Sequence changes in a minibinder against a DUF3052 domain-containing protein

Target, the DUF3052 domain-containing protein: MSATAGQAQDERGLADRLGLKPGQVVQEIGWDEDADEQLRDSIEALTGSELVDEDYDDVVDVVLMWWRDGDGDLFDALSDAMAVLTDGGQIWLLTPKAGRAGHVEPSDIGEDATTAGLSQTSSISAAGDWSGTRLVAPKARR

Starting binder: NEEIIEELIELFKEIIEFAENFDPDDEDMEEIIEYLRKYIKKFFKYFRYLGENGEITEEVEYYYIKFLYYYDKYREYRLRYSKTQRRKRKRRQ

Co-folded model of the target and the binder:
């Protein structure tokens, strides 16, 4: 008596794993054709708003950053992201998984994050080709 | 650790010397940004290390506060340069 219980909501786990909430403003940095559209759609569905882009000129709750080795200096990118976050905001750094082009070693992520003054609080599989690293600032910065 | 504190102070002095001789109209802005970044990252690394080991003395804090002034200027110049380059790429696409 459980055949129809297979309606489990696996798709909802994508954005739910990021811990995002309705009403949050999410800025997207580094989008390109390799970005995972299902994850982007899941995030927008959960927050209720479209992702804002690089030209958005107000504070945000979350920075969603697609980052590949070769995209520039990660320390600078993380520092810039911190500058637009609200208190208690977070960065989700999305990097290609091991074995894929543009993969970024976890130790390099940790080093640049620490240098920028961020703490890593989780690391997950965010999408099929993408790892996600959650970075938060200590209270009271700048 | 006094050795790391001495290194942090020397990095700060080099950053100041560079910043005070900086010409914002210099054609080599990208190279200047890359060069300063190396010193800035090393300064932050030493500062974070001292903080993790509970060794932020009043002297270290003094230099850190002064360093933040120059770091903010570095960020402002880099962001302006980056914004100008993005506008150029969008017009060509």
């Amino acid at each position: 008596m459980s055949a129809t219980a297979g309606q489990a909501q696996d798709e909802r786990g994508l954005a739910d794993r990021l811990g995002l909430k309705p009403g949050q403003v999410v800025q997207e940095i580094g989008w390109d054709e390799d970005a995972d559209e299902q994850l982007r759609d899941s995030i927008e569905a959960l927050t209720g708003s479209e992702l804002v882009d690089e030209d958005y000129d107000d504070v945000v709750d979350v920075v969603l950053m697609w980052w590949r080795d070769g995209d520039g200096d990660l320390f600078d990118a993380l520092s810039d992201a911190m500058a637009v976050l609200t208190d208690g905001g977070q960065i989700w750094l999305l990097t290609p998984k091991a074995g894929r082009a543009g993969h970024v070693e976890p130790s390099d992520i940790g080093e640049d994050a620490t240098t920028a003054g961020l703490s890593q609080t989780s690391s997950i599989s965010a999408a099929g080709d993408w790892s996600g690293t959650r970075l938060v600032a200590p209270k009271a910065r700048r | 650790n006094e050795e790391i504190i001495e290194e942090l102070i020397e990095l700060f002095k080099e950053i100041i010397e560079f910043a005070e001789n900086f010409d914002p109209d210099d054609e080599d802005m990208e190279e200047i940004i890359e060069y300063l970044r190396k010193y800035i990252k090393k300064f932050f690394k030493y500062f974070r290390y001292l903080g993790e080991n509970g060794e932020i003395t009043e002297e270290v804090e003094y230099y850190y506060i002064k360093f933040l002034y120059y770091y903010d200027k570095y960020r402002e110049y880099r962001l302006r340069y980056s914004k100008t380059q993005r506008r150029k790429r969008k017009r060509r696409q």

All structures, and all judgments of whether a change strengthened, weakened or preserved binding, were computed rather than measured.

1. Mutant R75G behaved in the predictions as a severely compromised binder. Arg75, in binder helix 3, had formed a salt bridge with target Asp80, whereas glycine made no lasting contact. Glycine also favors helices poorly, so the lost bridge need not have been the whole cause. The starting design remained the template, the best design so far and the basis for the next change.

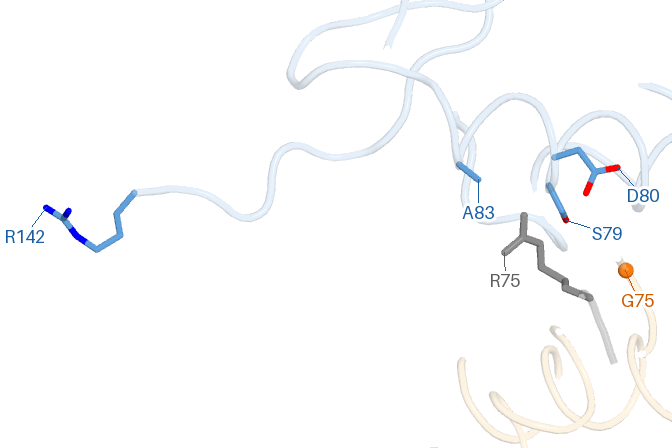
R75G near target Ser79, Asp80, Ala83 and Arg142, with the old side chain gray, the new one orange and target residues blue. In every panel, a dashed line is a polar contact in that particular model; some don't hold up in repeat predictions, and the text doesn't count them.

2. In the G51E mutant, predicted recognition of the target was improved over the template. Gly51, in binder helix 2, had made no stable contact. The glutamate only grazed target Arg141, while binder Arg48 gained packing against target Thr115. Charge attraction or a steadier helix may have contributed. G51E was carried forward.

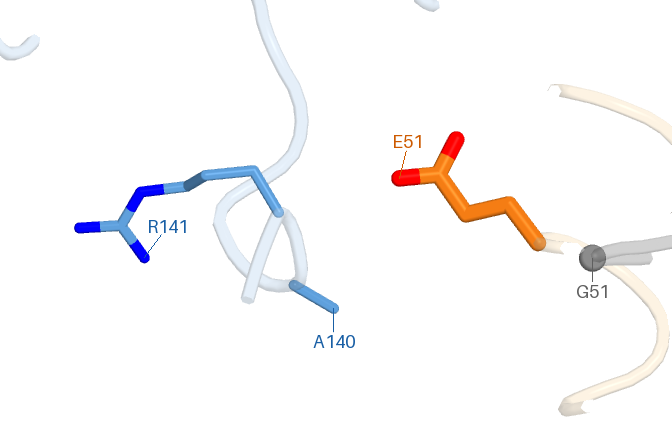
G51E with target Ala140 and Arg141.

3. Taken on its own, E6K appeared binding-neutral in the model. Neither residue at this position in binder helix 1 engaged the target, which probably explains why a charge reversal was tolerated. The template kept Glu6.

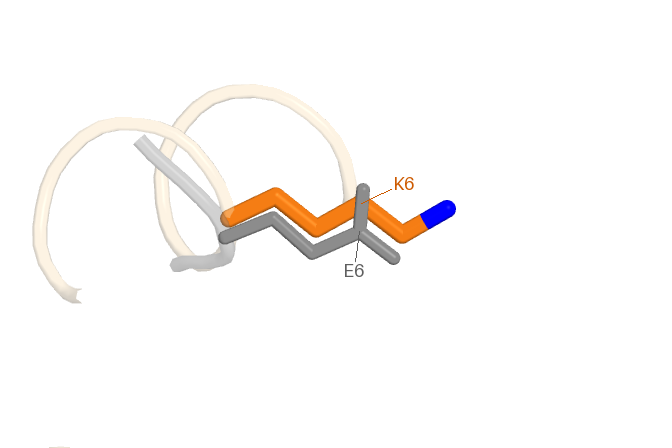
E6K, with no target residue close enough to draw.

4. Mutant R86S was predicted to bind about as well as the template. Arg86, in binder helix 3, had rested against target Glu54 in a salt bridge, and serine gave up that contact. The pairing therefore seemed dispensable. The change was not kept.

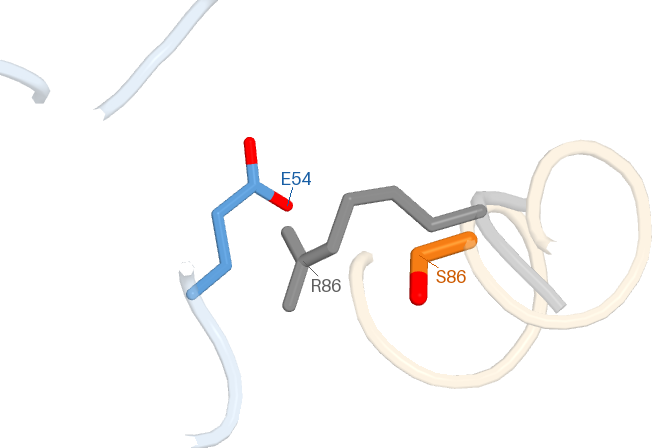
R86S with target Glu54.

5. In the R37M mutant, computed recognition was far poorer than in the template. Arg37, in binder helix 2, had lain against target Asp73 and Asp76 and formed salt bridges with both. With methionine, the binder could not be placed reliably on the target. A long but uncharged side chain apparently did not suit this acidic patch, and Arg37 stayed.

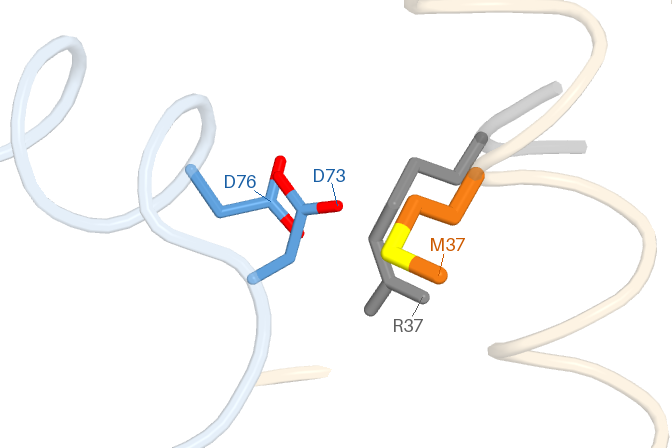
R37M with target Asp73 and Asp76.

6. By itself, K45M appeared to leave predicted binding unchanged. Lys45, in binder helix 2, had formed a salt bridge with target Glu111 and packed against target Thr115. Methionine preserved only the packing, suggesting that the charge mattered little here. The template kept Lys45.

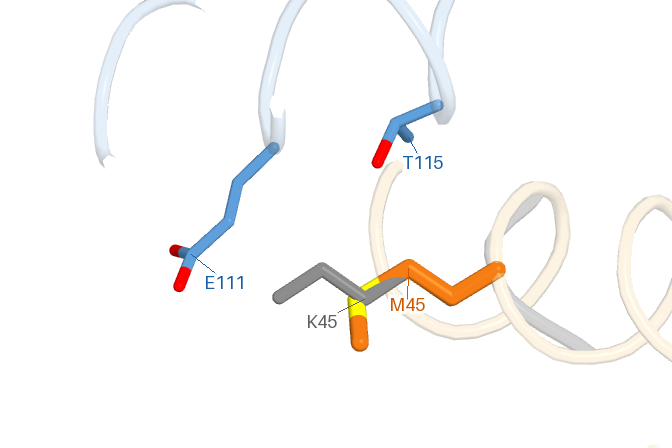
K45M with target Glu111 and Thr115.

7. Mutant F44K was modelled as a much weaker binder. Phe44, in binder helix 2, had packed against target Phe75, and the lysine mutant had no dependable binding arrangement. Replacing an aromatic ring with a charged group probably disrupted a hydrophobic contact that the interface needed. Phe44 was retained.

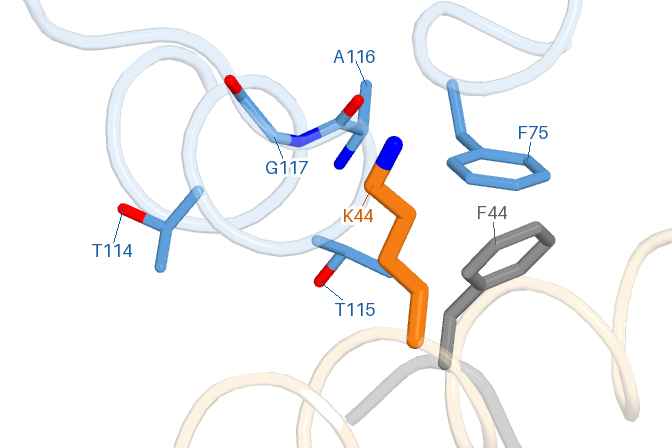
F44K laid onto the earlier design's pose, with target Phe75, Thr114, Thr115, Ala116 and Gly117.

8. In the K41E mutant, predicted recognition fell far below that of the template. Lys41, in binder helix 2, had formed salt bridges with target Asp73 and Asp112 while lying against target Phe75. The mutant's position on the target was uncertain. Glutamate would presumably be repelled by the same aspartates that had attracted lysine. The change was discarded.

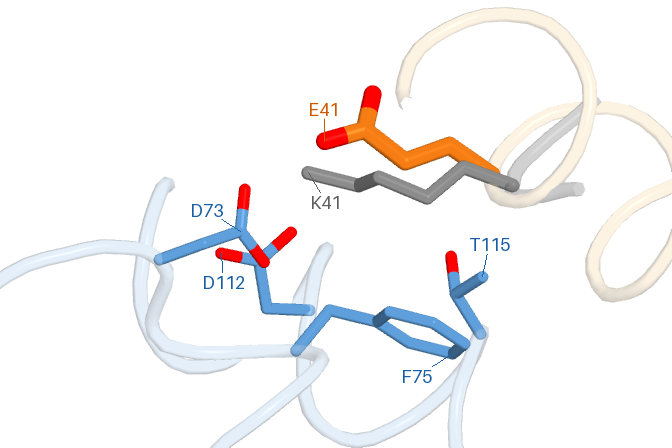
K41E laid onto the earlier design's pose, with target Asp73, Phe75, Asp112 and Thr115.

9. Taken alone, R75T appeared neutral for computed binding. In binder helix 3, the salt bridge to target Asp80 gave way to a glancing contact. Both threonine and glycine lost the bridge, yet only glycine was costly, so the bridge alone could not explain the first mutant's result. Retaining some side chain may have helped this template, which kept Arg75.

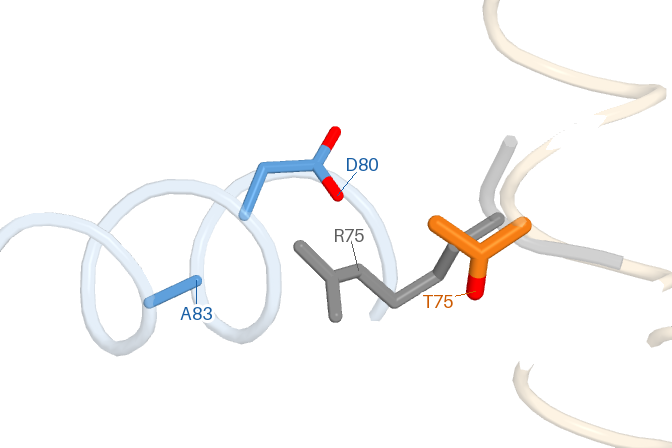
R75T with target Asp80 and Ala83.

10. Mutant R37K behaved in the model as a binder equivalent to the template. Lysine preserved the salt bridges from helix 2 to target Asp73 and Asp76 and packed against target Phe75, but the binder shifted. Binder Lys41 lost its bridges to target Asp73 and Asp112, binder Phe44 left target Phe75, and both settled against target Thr115. Binder Glu34 also came near the like-charged target Asp76. Compared with methionine, lysine suggested that positive charge was the main requirement at position 37. The template was unchanged.

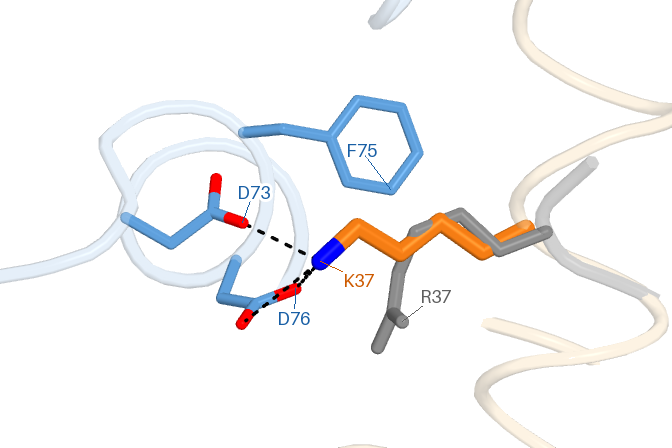
R37K with target Asp73, Phe75 and Asp76, the old binder laid onto the new pose.

11. In the K90N mutant, predicted recognition roughly equalled that of the template. Lys90, near the end of binder helix 3, had formed a salt bridge with target Asp55, whereas asparagine had no regular partner. As at position 86, a bridge from this end of the helix seemed to add little. Lys90 stayed.

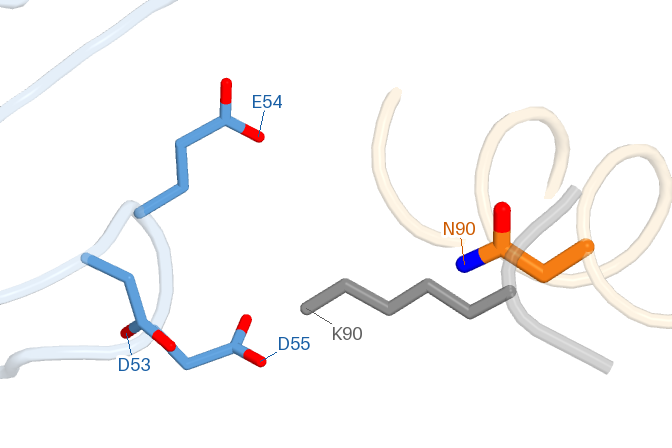
K90N with target Asp53, Glu54 and Asp55.

12. On its own, R78K appeared to disfavor predicted binding strongly. Like the arginine in binder helix 3, lysine packed against target Asp76 and formed salt bridges with target Asp76 and Asp80. The losses lay elsewhere: binder Arg37 no longer bridged to target Asp73, and binder Tyr71 no longer met target Phe75. Arginine's longer reach and broad guanidinium group may have supported the surrounding geometry, although the local contacts did not explain so large an effect. Arg78 was retained.

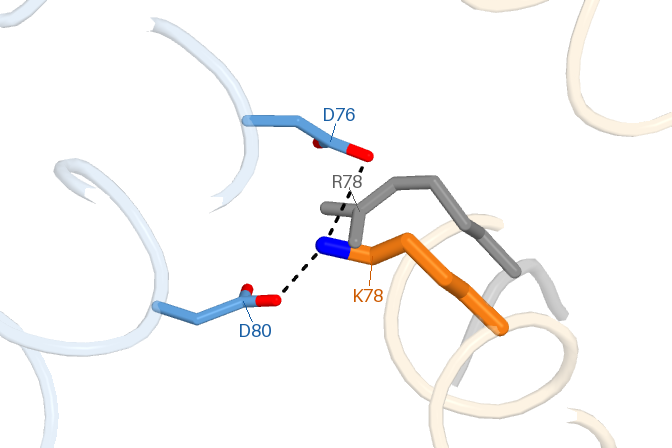
R78K with target Asp76 and Asp80.

13. Mutant F43Q behaved as an improved binder in the predictions. Neither residue at this position in binder helix 2 made a persistent target contact. Binder Arg48 gained a hydrogen bond to the backbone of target Thr114 and stopped packing against target Thr115, while binder Tyr74 lost its hydrogen bond and packing with target Asp76. These mixed shifts did not clearly explain the gain, which was presumably indirect. F43Q joined G51E in the template.

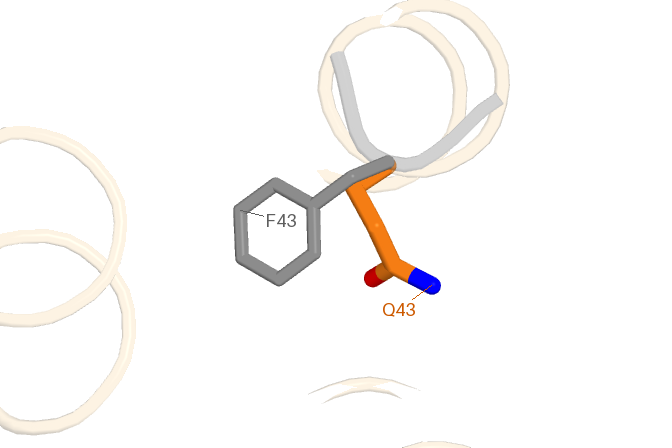
F43Q, with no target residue near enough to show.

14. In the R92N mutant, computed recognition was about equal to that of the template. Neither side chain engaged the target from the tip of binder helix 3, so there was probably little to lose. The change was not adopted.

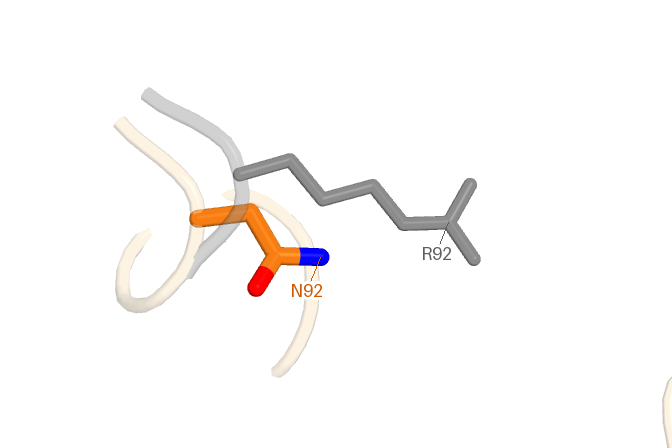
R92N, with no target residue within drawing range.

15. Taken on its own, Y71H appeared to favor binding in the model. Tyr71, in binder helix 3, had packed against target Phe75 and hydrogen-bonded to target Ser79, and histidine only brushed them. However, binder Tyr74 regained its hydrogen bond and packing with target Asp76, and binder Arg75 came to rest against target Ser79. The smaller ring may have let these neighbors fit more closely. Y71H was carried forward.

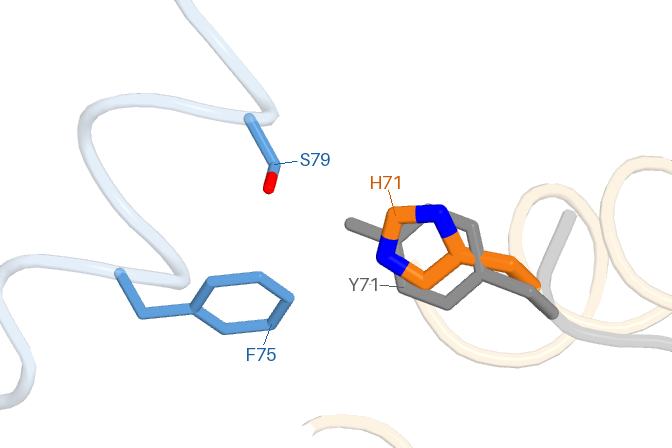
Y71H with target Phe75 and Ser79.

16. Mutant R86E was predicted to be a binder on a par with the template. In this template, Arg86 of binder helix 3 no longer held a consistent target contact, and glutamate made none either. Tolerance of both serine and a reversed charge suggested that the position contributed little. The template kept Arg86.

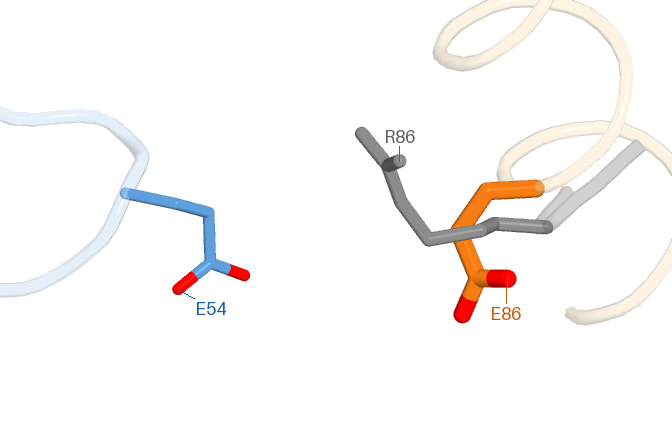
R86E with target Glu54.

17. In the R75Q mutant, modelled recognition was far poorer than in the template. Arg75, in binder helix 3, had packed against target Ser79 and formed a salt bridge with target Asp80, whereas glutamine offered only a hydrogen bond to that aspartate. Lost charge was not a sufficient explanation, because threonine had been tolerated. That test preceded F43Q and Y71H, however, so the arginine may have become more important since. The change was rejected.

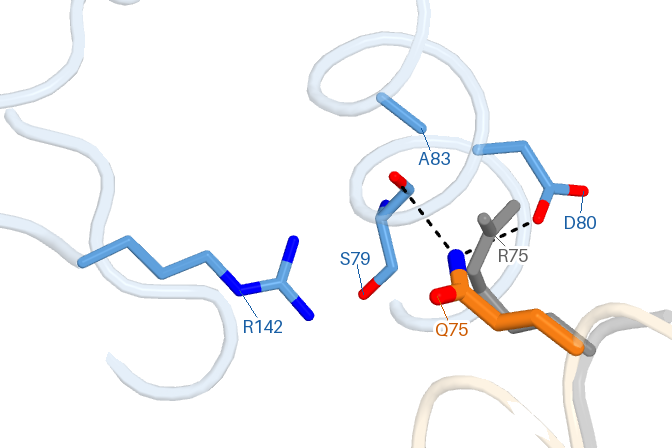
R75Q with target Ser79, Asp80, Ala83 and Arg142.

The best design overall was F43Q/G51E/Y71H, which had a confidently modelled interface and was predicted to bind far better than the starting design.

Final binder: NEEIIEELIELFKEIIEFAENFDPDDEDMEEIIEYLRKYIKKQFKYFRYLEENGEITEEVEYYYIKFLYYHDKYREYRLRYSKTQRRKRKRRQ

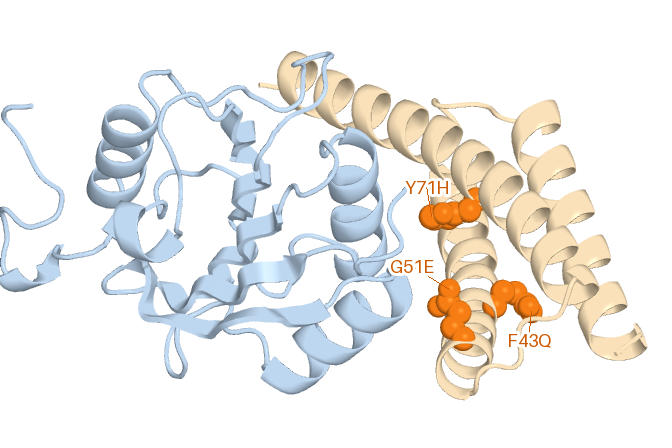
The final complex, with the target pale blue, the binder pale orange and the side chains changed by F43Q/G51E/Y71H as orange spheres.

For this target, the predictions favored positive side chains facing its aspartates, together with hydrophobic packing around its Phe75. In binder helix 2, this meant arginine or lysine at position 37 for target Asp73 and Asp76, Lys41 for target Asp73 and Asp112, and Phe44 against target Phe75. In binder helix 3, it meant arginine rather than lysine at position 78 for target Asp76 and Asp80. Arginine was also the safest choice at position 75, although threonine sufficed in an earlier template.

Other binder residues contributed to the final interface but were never varied. Ile40 met target Phe75, Arg48 hydrogen-bonded to the target backbone from Thr114 to Ala116, Tyr74 hydrogen-bonded to target Asp76, and Leu79 lay against target Asp80.

The predictions also favored binder Gln43, Glu51 and His71, which touched the target lightly at most, and were indifferent to the changes tried at positions 6, 45, 86, 90 and 92. They argued against removing the charge at binder position 37, reversing it at 41, placing lysine at 44 or 78, and using glycine or glutamine at 75.